Engineer: The target is cytidine diphosphoramidate kinase from Bacillota.

Target sequence: MKKGTVYFFTGLSGAGKTTIGGELYRRMKSRRNDVVLLDGDQLRRLSFHKKSGYTTEERRRGAYYNFEMCKMLADQGIDVVLCSISMYNDCRAWAREHIEDYREIYVKASRETLYRRDQKGLYTSGTKNVVGVDILCEEPEHPDVVIENDGQEPPEKIVDRLEEIFGLCGGGTA

Starting binder sequence: GKKSKEEILRAYAFAFNLVFSDYPELKEMSEEELREVMKEVFFEFLEINNMEGLGDKEELFEIFFKYYMKFRRAR

Computed backbone of the complex, before any changes:
């Protein structure tokens, strides 16, 4: 049985990972039903950690569970789109080693863009336990794709490019 | 792409059970407690996957939970 592909969209809050990953997911889902979207915040809540701010170790453990979910779904032949910060070297190394078909997409935005987009007040309000501000993050070292998402192109065009890179638009040049 | 909605829900239940079966908080929960927590979790899953239109969400949850408990008991 052919195992599914995991498309891991990573980036800091506000970088656009969920918008871009969500668009890819919607396109894939429109063509077949054996694709699942996982959100790192939802999966973290599924692990039943307290809703208060999480420590680095708790966030690392949550990231590990995210990748295990991806592996278990992919092993059943389901494609998975994961949108999560999950910026830990050891967790990503595990995913690359244990998930047969793993694509890592790093969605970046400049600090200026993140502060301008700061829809939830994470960067400007003194909010604690924000990854990339007061919680350590380990930027992807070897992503398969890097997307500079500072407003130069709409998400649709970005996803057009991703589909070409991953060979997903072969039957769907539409 | 040939999986039915039930097959997707079964696959999710299997993955969820396998990954979280040893998680301390879940190991100590009764079936009643699990049902309450899993219902909230499952409804969020349906929402983010745009699967709310597949049918009655309570009915979909019962399918998911039947498989989840089946896999849990088999461990």
């Amino acid at each position: 049985m052919k195992k599914g592909t995991v498309y891991f969209f990573t980036g800091l809050s506000g970088a656009g990972k969920t918008t871009i990953g969500g668009e890819l997911y919607r396109r894939m889902k429109s063509r077949r039903n054996d694709v699942v979207l996982l959100d790192g915040d939802q999966l973290r809540r599924l692990s039943f950690h307290k809703k208060s701010g999480y420590t680095t170790e708790e966030r690392r453990r949550g990231a590990y569970y995210n990748f295990e979910m991806c592996k278990m779904l992919a092993d059943q032949g389901i494609d998975v789109v994961l949108c999560s910060i999950s910026m830990y070297n050891d967790c990503r190394a595990w995913a690359r080693e244990h998930i047969e078909d793993y694509r890592e997409i790093y969605v970046k935005a400049s600090r200026e863009t993140l502060y301008r987009r700061d829809q939830k007040g994470l960067y400007t309000s003194g909010t604690k336990n924000v990854v990339g501000v007061d919680i350590l993050c380990e930027e992807p070292e070897h992503p398969d794709v890097v997307i500079e998402n500072d407003g130069q192109e709409p998400p649709e065009k970005i996803v057009d490019r991703l589909e070409e890179i991953f060979g997903l638009c072969g039957g769907g040049t539409a | 792409g040939k999986k039915s909605k039930e097959e997707i829900l079964r696959a999710y239940a299997f993955a969820f059970n396998l990954v979280f079966s040893d998680y301390p908080e879940l190991k100590e929960m009764s079936e009643e407690e699990l049902r309450e927590v899993m219902k909230e979790v499952f409804f969020e899953f349906l929402e983010i996957n745009n699967m709310e239109g597949l049918g009655d969400k309570e009915e979909l949850f019962e399918i998911f939970f039947k498989y989840y408990m089946k896999f849990r008991r088999a461990r």

Analyst: Every structure and effect here comes from a computed prediction, not a measurement.

Engineer: Take A to E at position 11 with V to F at position 19. The binder's A11 makes a backbone hydrogen bond to target Q76, and V19 sits against Y65, E68, M69 and M72. Is predicted binding better or worse?

Analyst: Far worse, so the start remains the current lead. E11 touches Q76 without the hydrogen bond, and F19 loses M72. Either the charge or the bulky ring may fit poorly on this helix face.

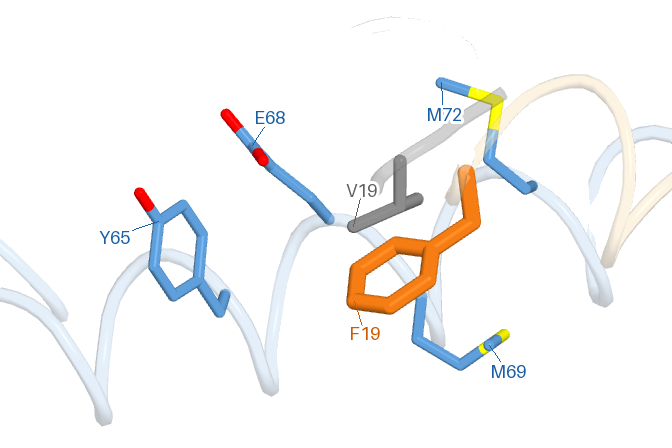
V to F at position 19 near Y65, E68, M69 and M72, with the old side chain gray, the new orange and target residues blue. Throughout, dashed lines are the polar contacts of just the one model drawn; the text goes by what most predictions agree on, which may be fewer bonds.

Engineer: Does I to V at position 48 favour binding? The isoleucine, in the binder's second helix, rests on target L38.

Analyst: It is predicted to disfavour binding and is dropped. V48 meets L37 and Q42 instead. The shorter side chain may cover less hydrophobic surface, though contacts also shift elsewhere.

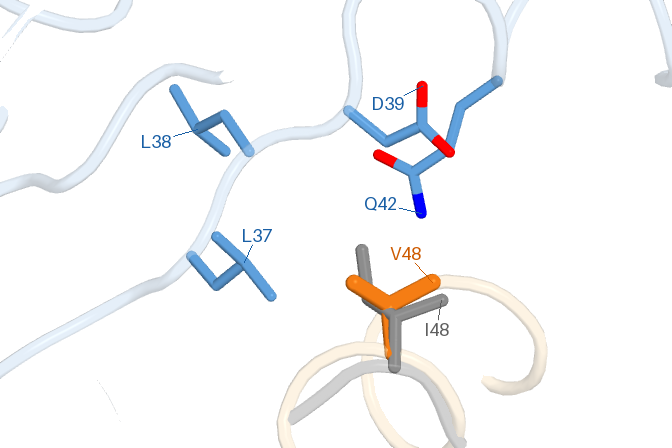
I to V at position 48, with target L37, L38 and Q42.

Engineer: Consider V to L at position 19 with V to W at position 37. V19 contacts target Y65, E68, M69 and M72, while V37 grazes F48. Does binding rise, fall or hold?

Analyst: It falls sharply in the prediction. W37 lies against F48, but L19 keeps only Y65 and M69. Both larger residues at 19 accompany steep drops, suggesting limited room, although neither appears alone.

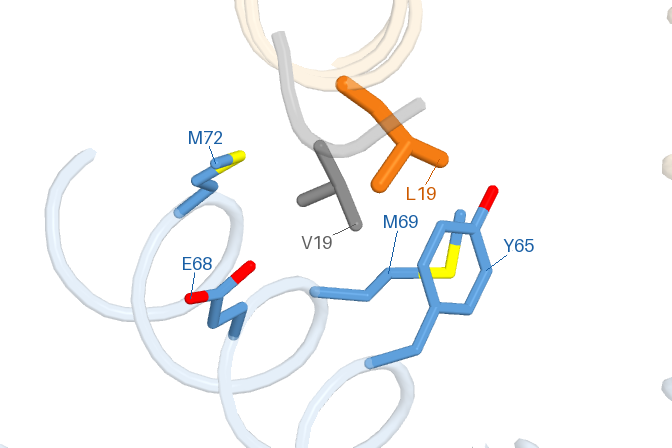
V to L at position 19, with target Y65, E68, M69 and M72.

Engineer: Can I order I to A at position 8 with V to A at position 41 without losing binding? I8 touches target D34 and I78, and V41 touches L46.

Analyst: No, expect a large drop. The complex has no reliable predicted arrangement, so I can't describe new contacts. Trimming a hydrophobic side chain from each helix plausibly removes too much support.

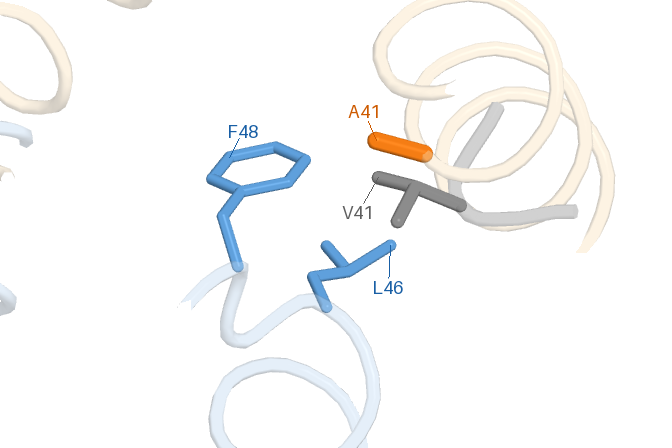
V to A at position 41, with target L46 and F48.

Engineer: Does I to L at position 8, in the first helix against target D34 and I78, enhance affinity?

Analyst: Yes, predicted affinity is enhanced, and this becomes the current lead. L8 contacts N33 and D34. The binder's Y12 moves from M69 to V36 and I78, and K3 gains a salt bridge to D34. Leucine suits helices and may seat this one better, but similar shifts appear in weaker variants, so they can't fully explain the gain.

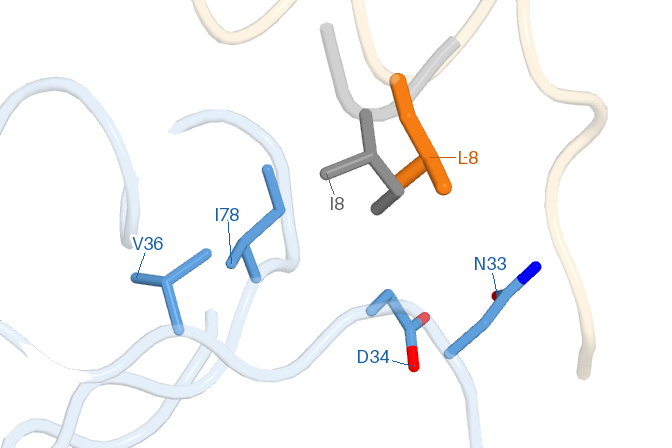
I to L at position 8, with target N33, D34, V36 and I78.

Engineer: How does E to K at position 40 compare with the current lead? The glutamate touches target L46 and hydrogen bonds to S47.

Analyst: Predicted binding is about the same, so E40 stays. K40 has no stable target contact, suggesting that those hydrogen bonds add little, perhaps because water competes for them.

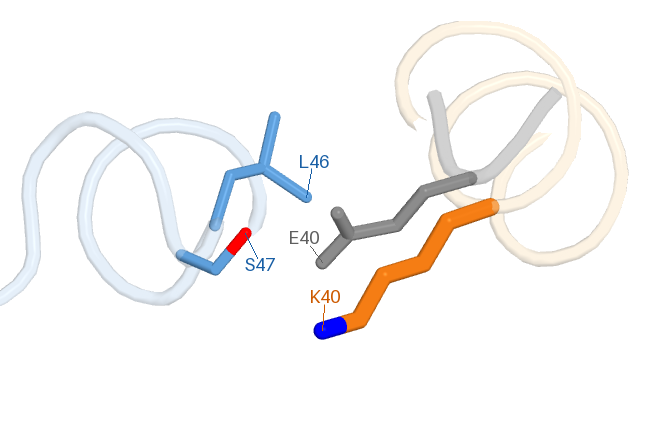
E to K at position 40, with target L46 and S47.

Engineer: Does M to Y at position 51 help or hurt? This loop methionine only brushes target K29 and V35.

Analyst: Neither, by the prediction, and it isn't kept. The tyrosine brushes the same pair, so its ring probably buries little extra surface.

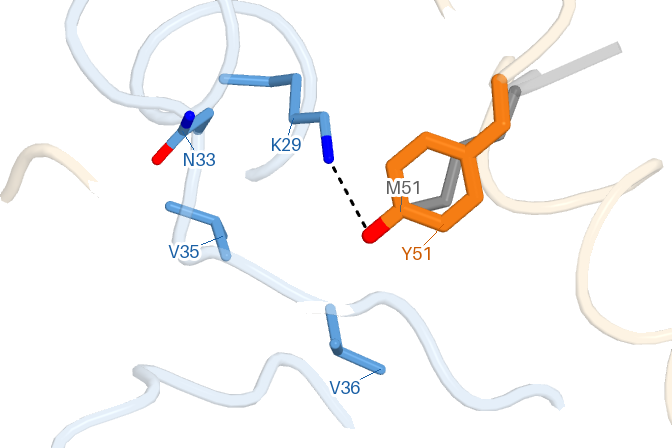
M to Y at position 51, with target K29 and V35.

Engineer: Consider I to V at position 48 on the current lead, where the isoleucine touches target L37 and Q42. What happens to binding?

Analyst: It is predicted to hold, and the lead is unchanged. V48 keeps both partners. This edit hurt the starting design, where I48 lay on L38, so its cost seems to depend on how the binder is seated.

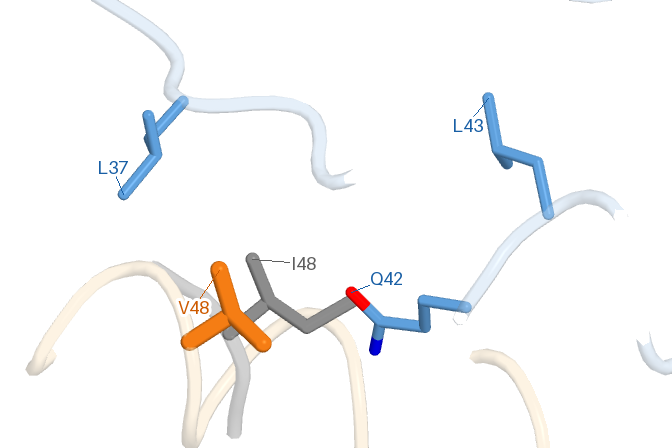
I to V at position 48, with target L37, Q42 and L43.

Engineer: Can I safely order F to M at position 20? The ring rests on target F48 and M69.

Analyst: Yes, modelled binding holds steady, with no gain to keep. M20 makes no lasting contact, while the binder's Y23 and E40 gain polar ones. Those may compensate, or the ring may contribute little.

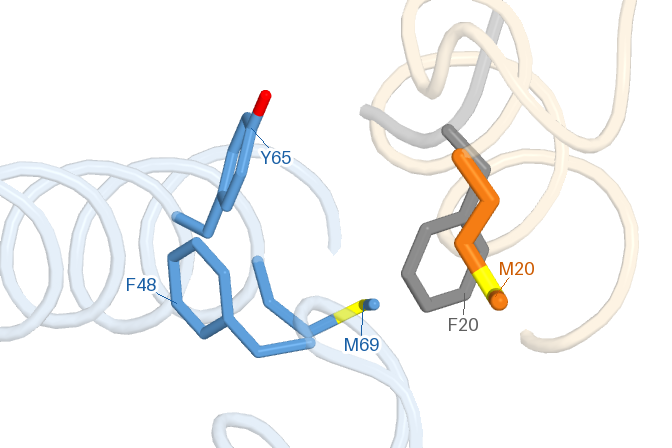
F to M at position 20, with target F48, Y65 and M69.

Engineer: Does E to D at position 40 improve affinity? The glutamate reaches target L46 and S47.

Analyst: No, predicted affinity is comparable. The shorter aspartate loses those contacts. Together with the lysine result, this suggests that neither reach nor charge matters much here.

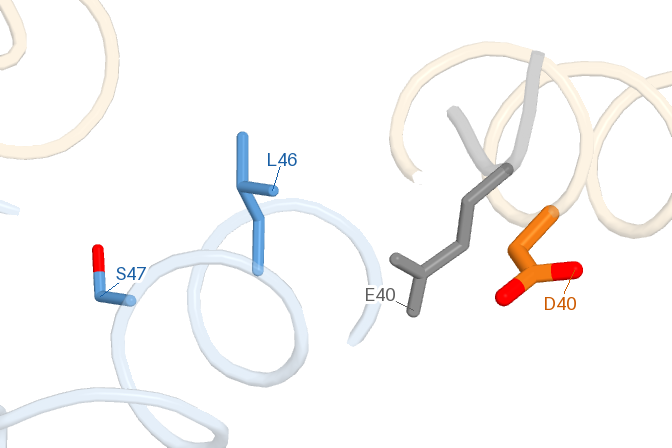
E to D at position 40, with target L46 and S47.

Engineer: Would I to A at position 48, which touches target L37 and Q42, bind better or worse?

Analyst: About the same in the prediction, so I48 stays. Alanine only skims Y25, L37 and Q42, implying that this side chain bears little load in the current lead.

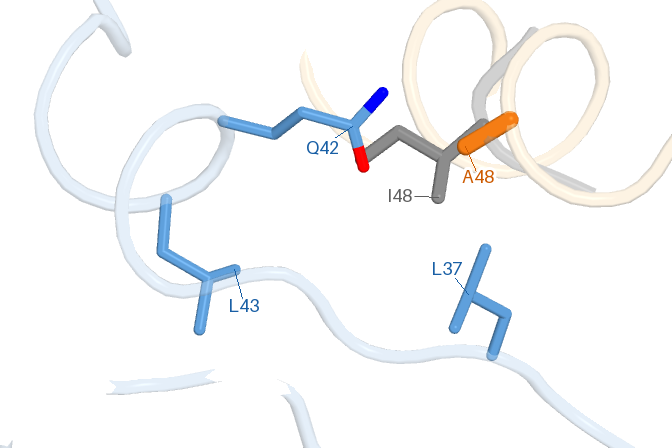
I to A at position 48, with target L37, Q42 and L43.

Engineer: Does K to E at position 3 favour binding? This loop lysine has a backbone hydrogen bond to target N33 and a salt bridge to D34.

Analyst: It disfavours predicted binding and is dropped. E3 loses both and hardly reaches N33, and new hydrogen bonds from the binder's K2 don't make up for it. A negative charge near D34 is probably repelled.

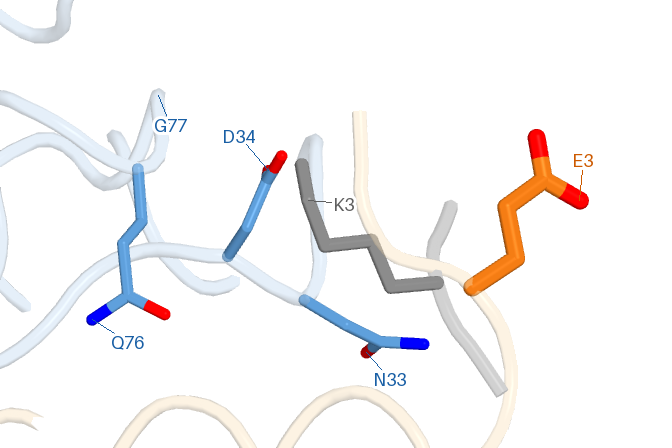
K to E at position 3, with target N33 and D34.

Engineer: Consider K to Q at position 3 with Y to H at position 23. K3 engages target N33 and D34, while Y23 lies against F48 and hydrogen bonds to H49. Which way does binding move?

Analyst: Down, in the prediction. Q3 keeps the backbone bond to N33 but not the salt bridge, and H23 touches only Y65. The lost charge, the smaller ring or both could be responsible.

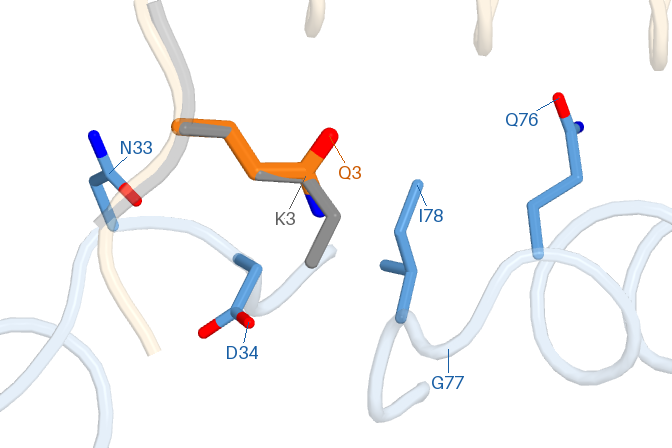
K to Q at position 3, with target N33 and D34.

Engineer: Can I order L to Y at position 8 with F to L at position 14 and keep binding? L8 touches target N33 and D34, and F14 touches Q76.

Analyst: No, binding is expected to drop. L14 still meets Q76, but Y8 keeps only D34. The K3 salt bridge and the binder's Y12 contact with I78 also go. Tyrosine may crowd this corner, though the edit at 14 could share the blame.

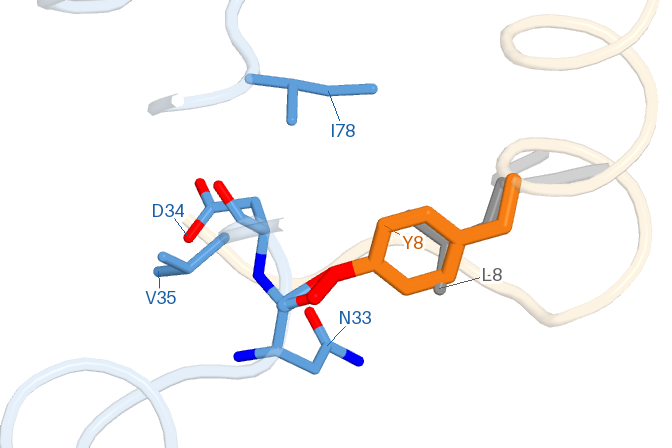
L to Y at position 8, with target N33, D34 and I78.

Engineer: Does K to N at position 2 with L to Y at position 18 enhance affinity? K2 barely reaches target N33, and L18 rests on M72.

Analyst: Yes, predicted affinity improves, and this is now the current lead. N2 nestles against N33 and hydrogen bonds to its backbone, Y18 stays on M72, and the binder's K3 gains a hydrogen bond to the G77 backbone. The amide may steady the binder's tip, and aromatic rings pair well with methionine, but I can't divide the credit.

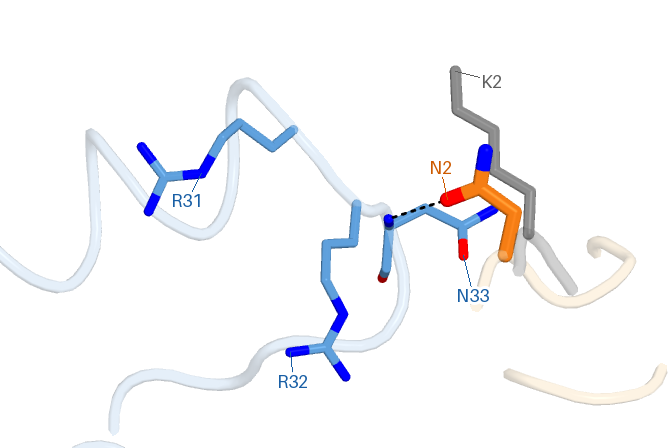
K to N at position 2, with target R31, R32 and N33.

Engineer: Is F to I at position 16 with F to L at position 20 better or worse? F16 contacts target M69, which F20 now only grazes.

Analyst: Neither, as modelled, so the lead stands. I16 keeps M69, and L20 brushes L43 and F48. Aliphatic side chains seem sufficient here. The K3 salt bridge disappears as that lysine finds Q76 and I78, so the bridge may be replaceable.

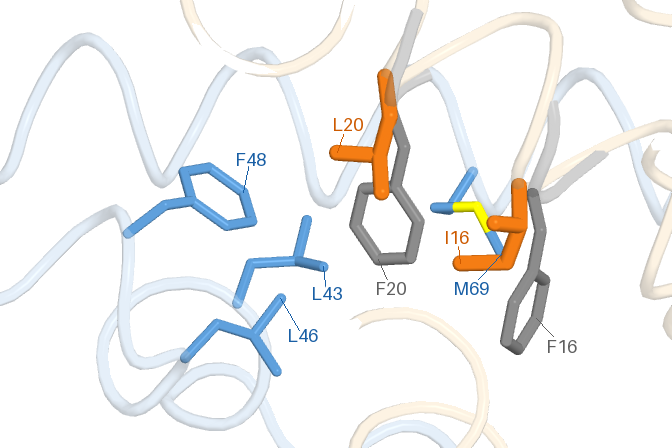
F to I at position 16 and F to L at position 20, with target L43, F48 and M69.

Engineer: Does F to Y at position 20, in light contact with target M69, help or hurt?

Analyst: Neither, according to the prediction, and it isn't kept. Y20 lies against F48 and M69, so more contact here apparently adds little.

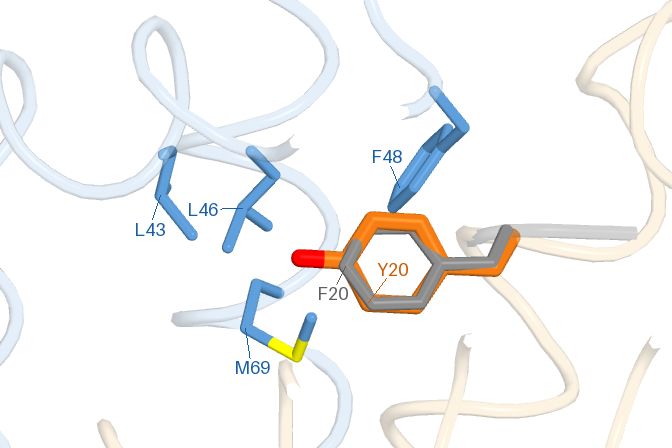
F to Y at position 20, with target F48 and M69.

Engineer: Which design is best overall?

Analyst: The current lead, predicted to bind better than the start and with a confidently modelled interface. It carries K to N at position 2, I to L at position 8 and L to Y at position 18.

Final binder sequence: GNKSKEELLRAYAFAFNYVFSDYPELKEMSEEELREVMKEVFFEFLEINNMEGLGDKEELFEIFFKYYMKFRRAR

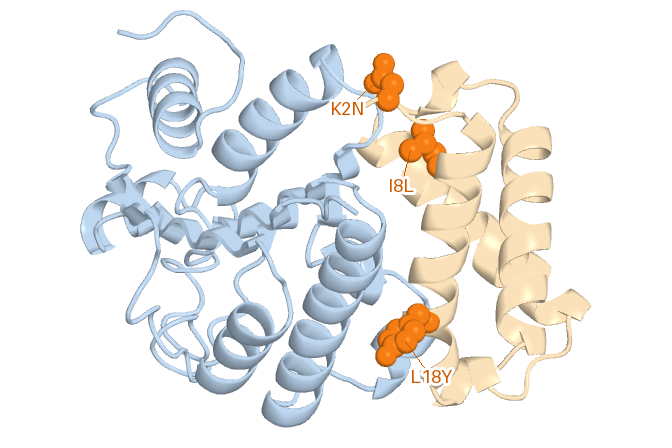
The final complex, with the target pale blue, the binder pale orange and the changed side chains as orange spheres.

Engineer: What does this target want from a binder?

Analyst: The predictions favour lysine at binder position 3 and leucine at 8, facing the target's N33 and D34 loop. Asparagine at 2 and tyrosine at 18 are favoured as a pair. The first helix presents small A11 and A15, compact V19 and aromatic Y18 to the target surface from Y65 to Q76, with Y12 on V36 and I78, and Y23 on F48. In the second helix, hydrophobic V41 and F45 cover target L46 and V36, while N49 hydrogen bonds to Y25 and L37. Several of these rest on modelled contacts alone.

Binder positions 16, 20, 40 and 51 tolerate the substitutions tried, as does 48 once L8 is present. The predictions argue against glutamate at 3. On the weaker evidence of paired edits, they also argue against enlarging 19, charging 11, putting tryptophan at 37 or tyrosine at 8, swapping both K3 and Y23, or trimming both 8 and 41 to alanine.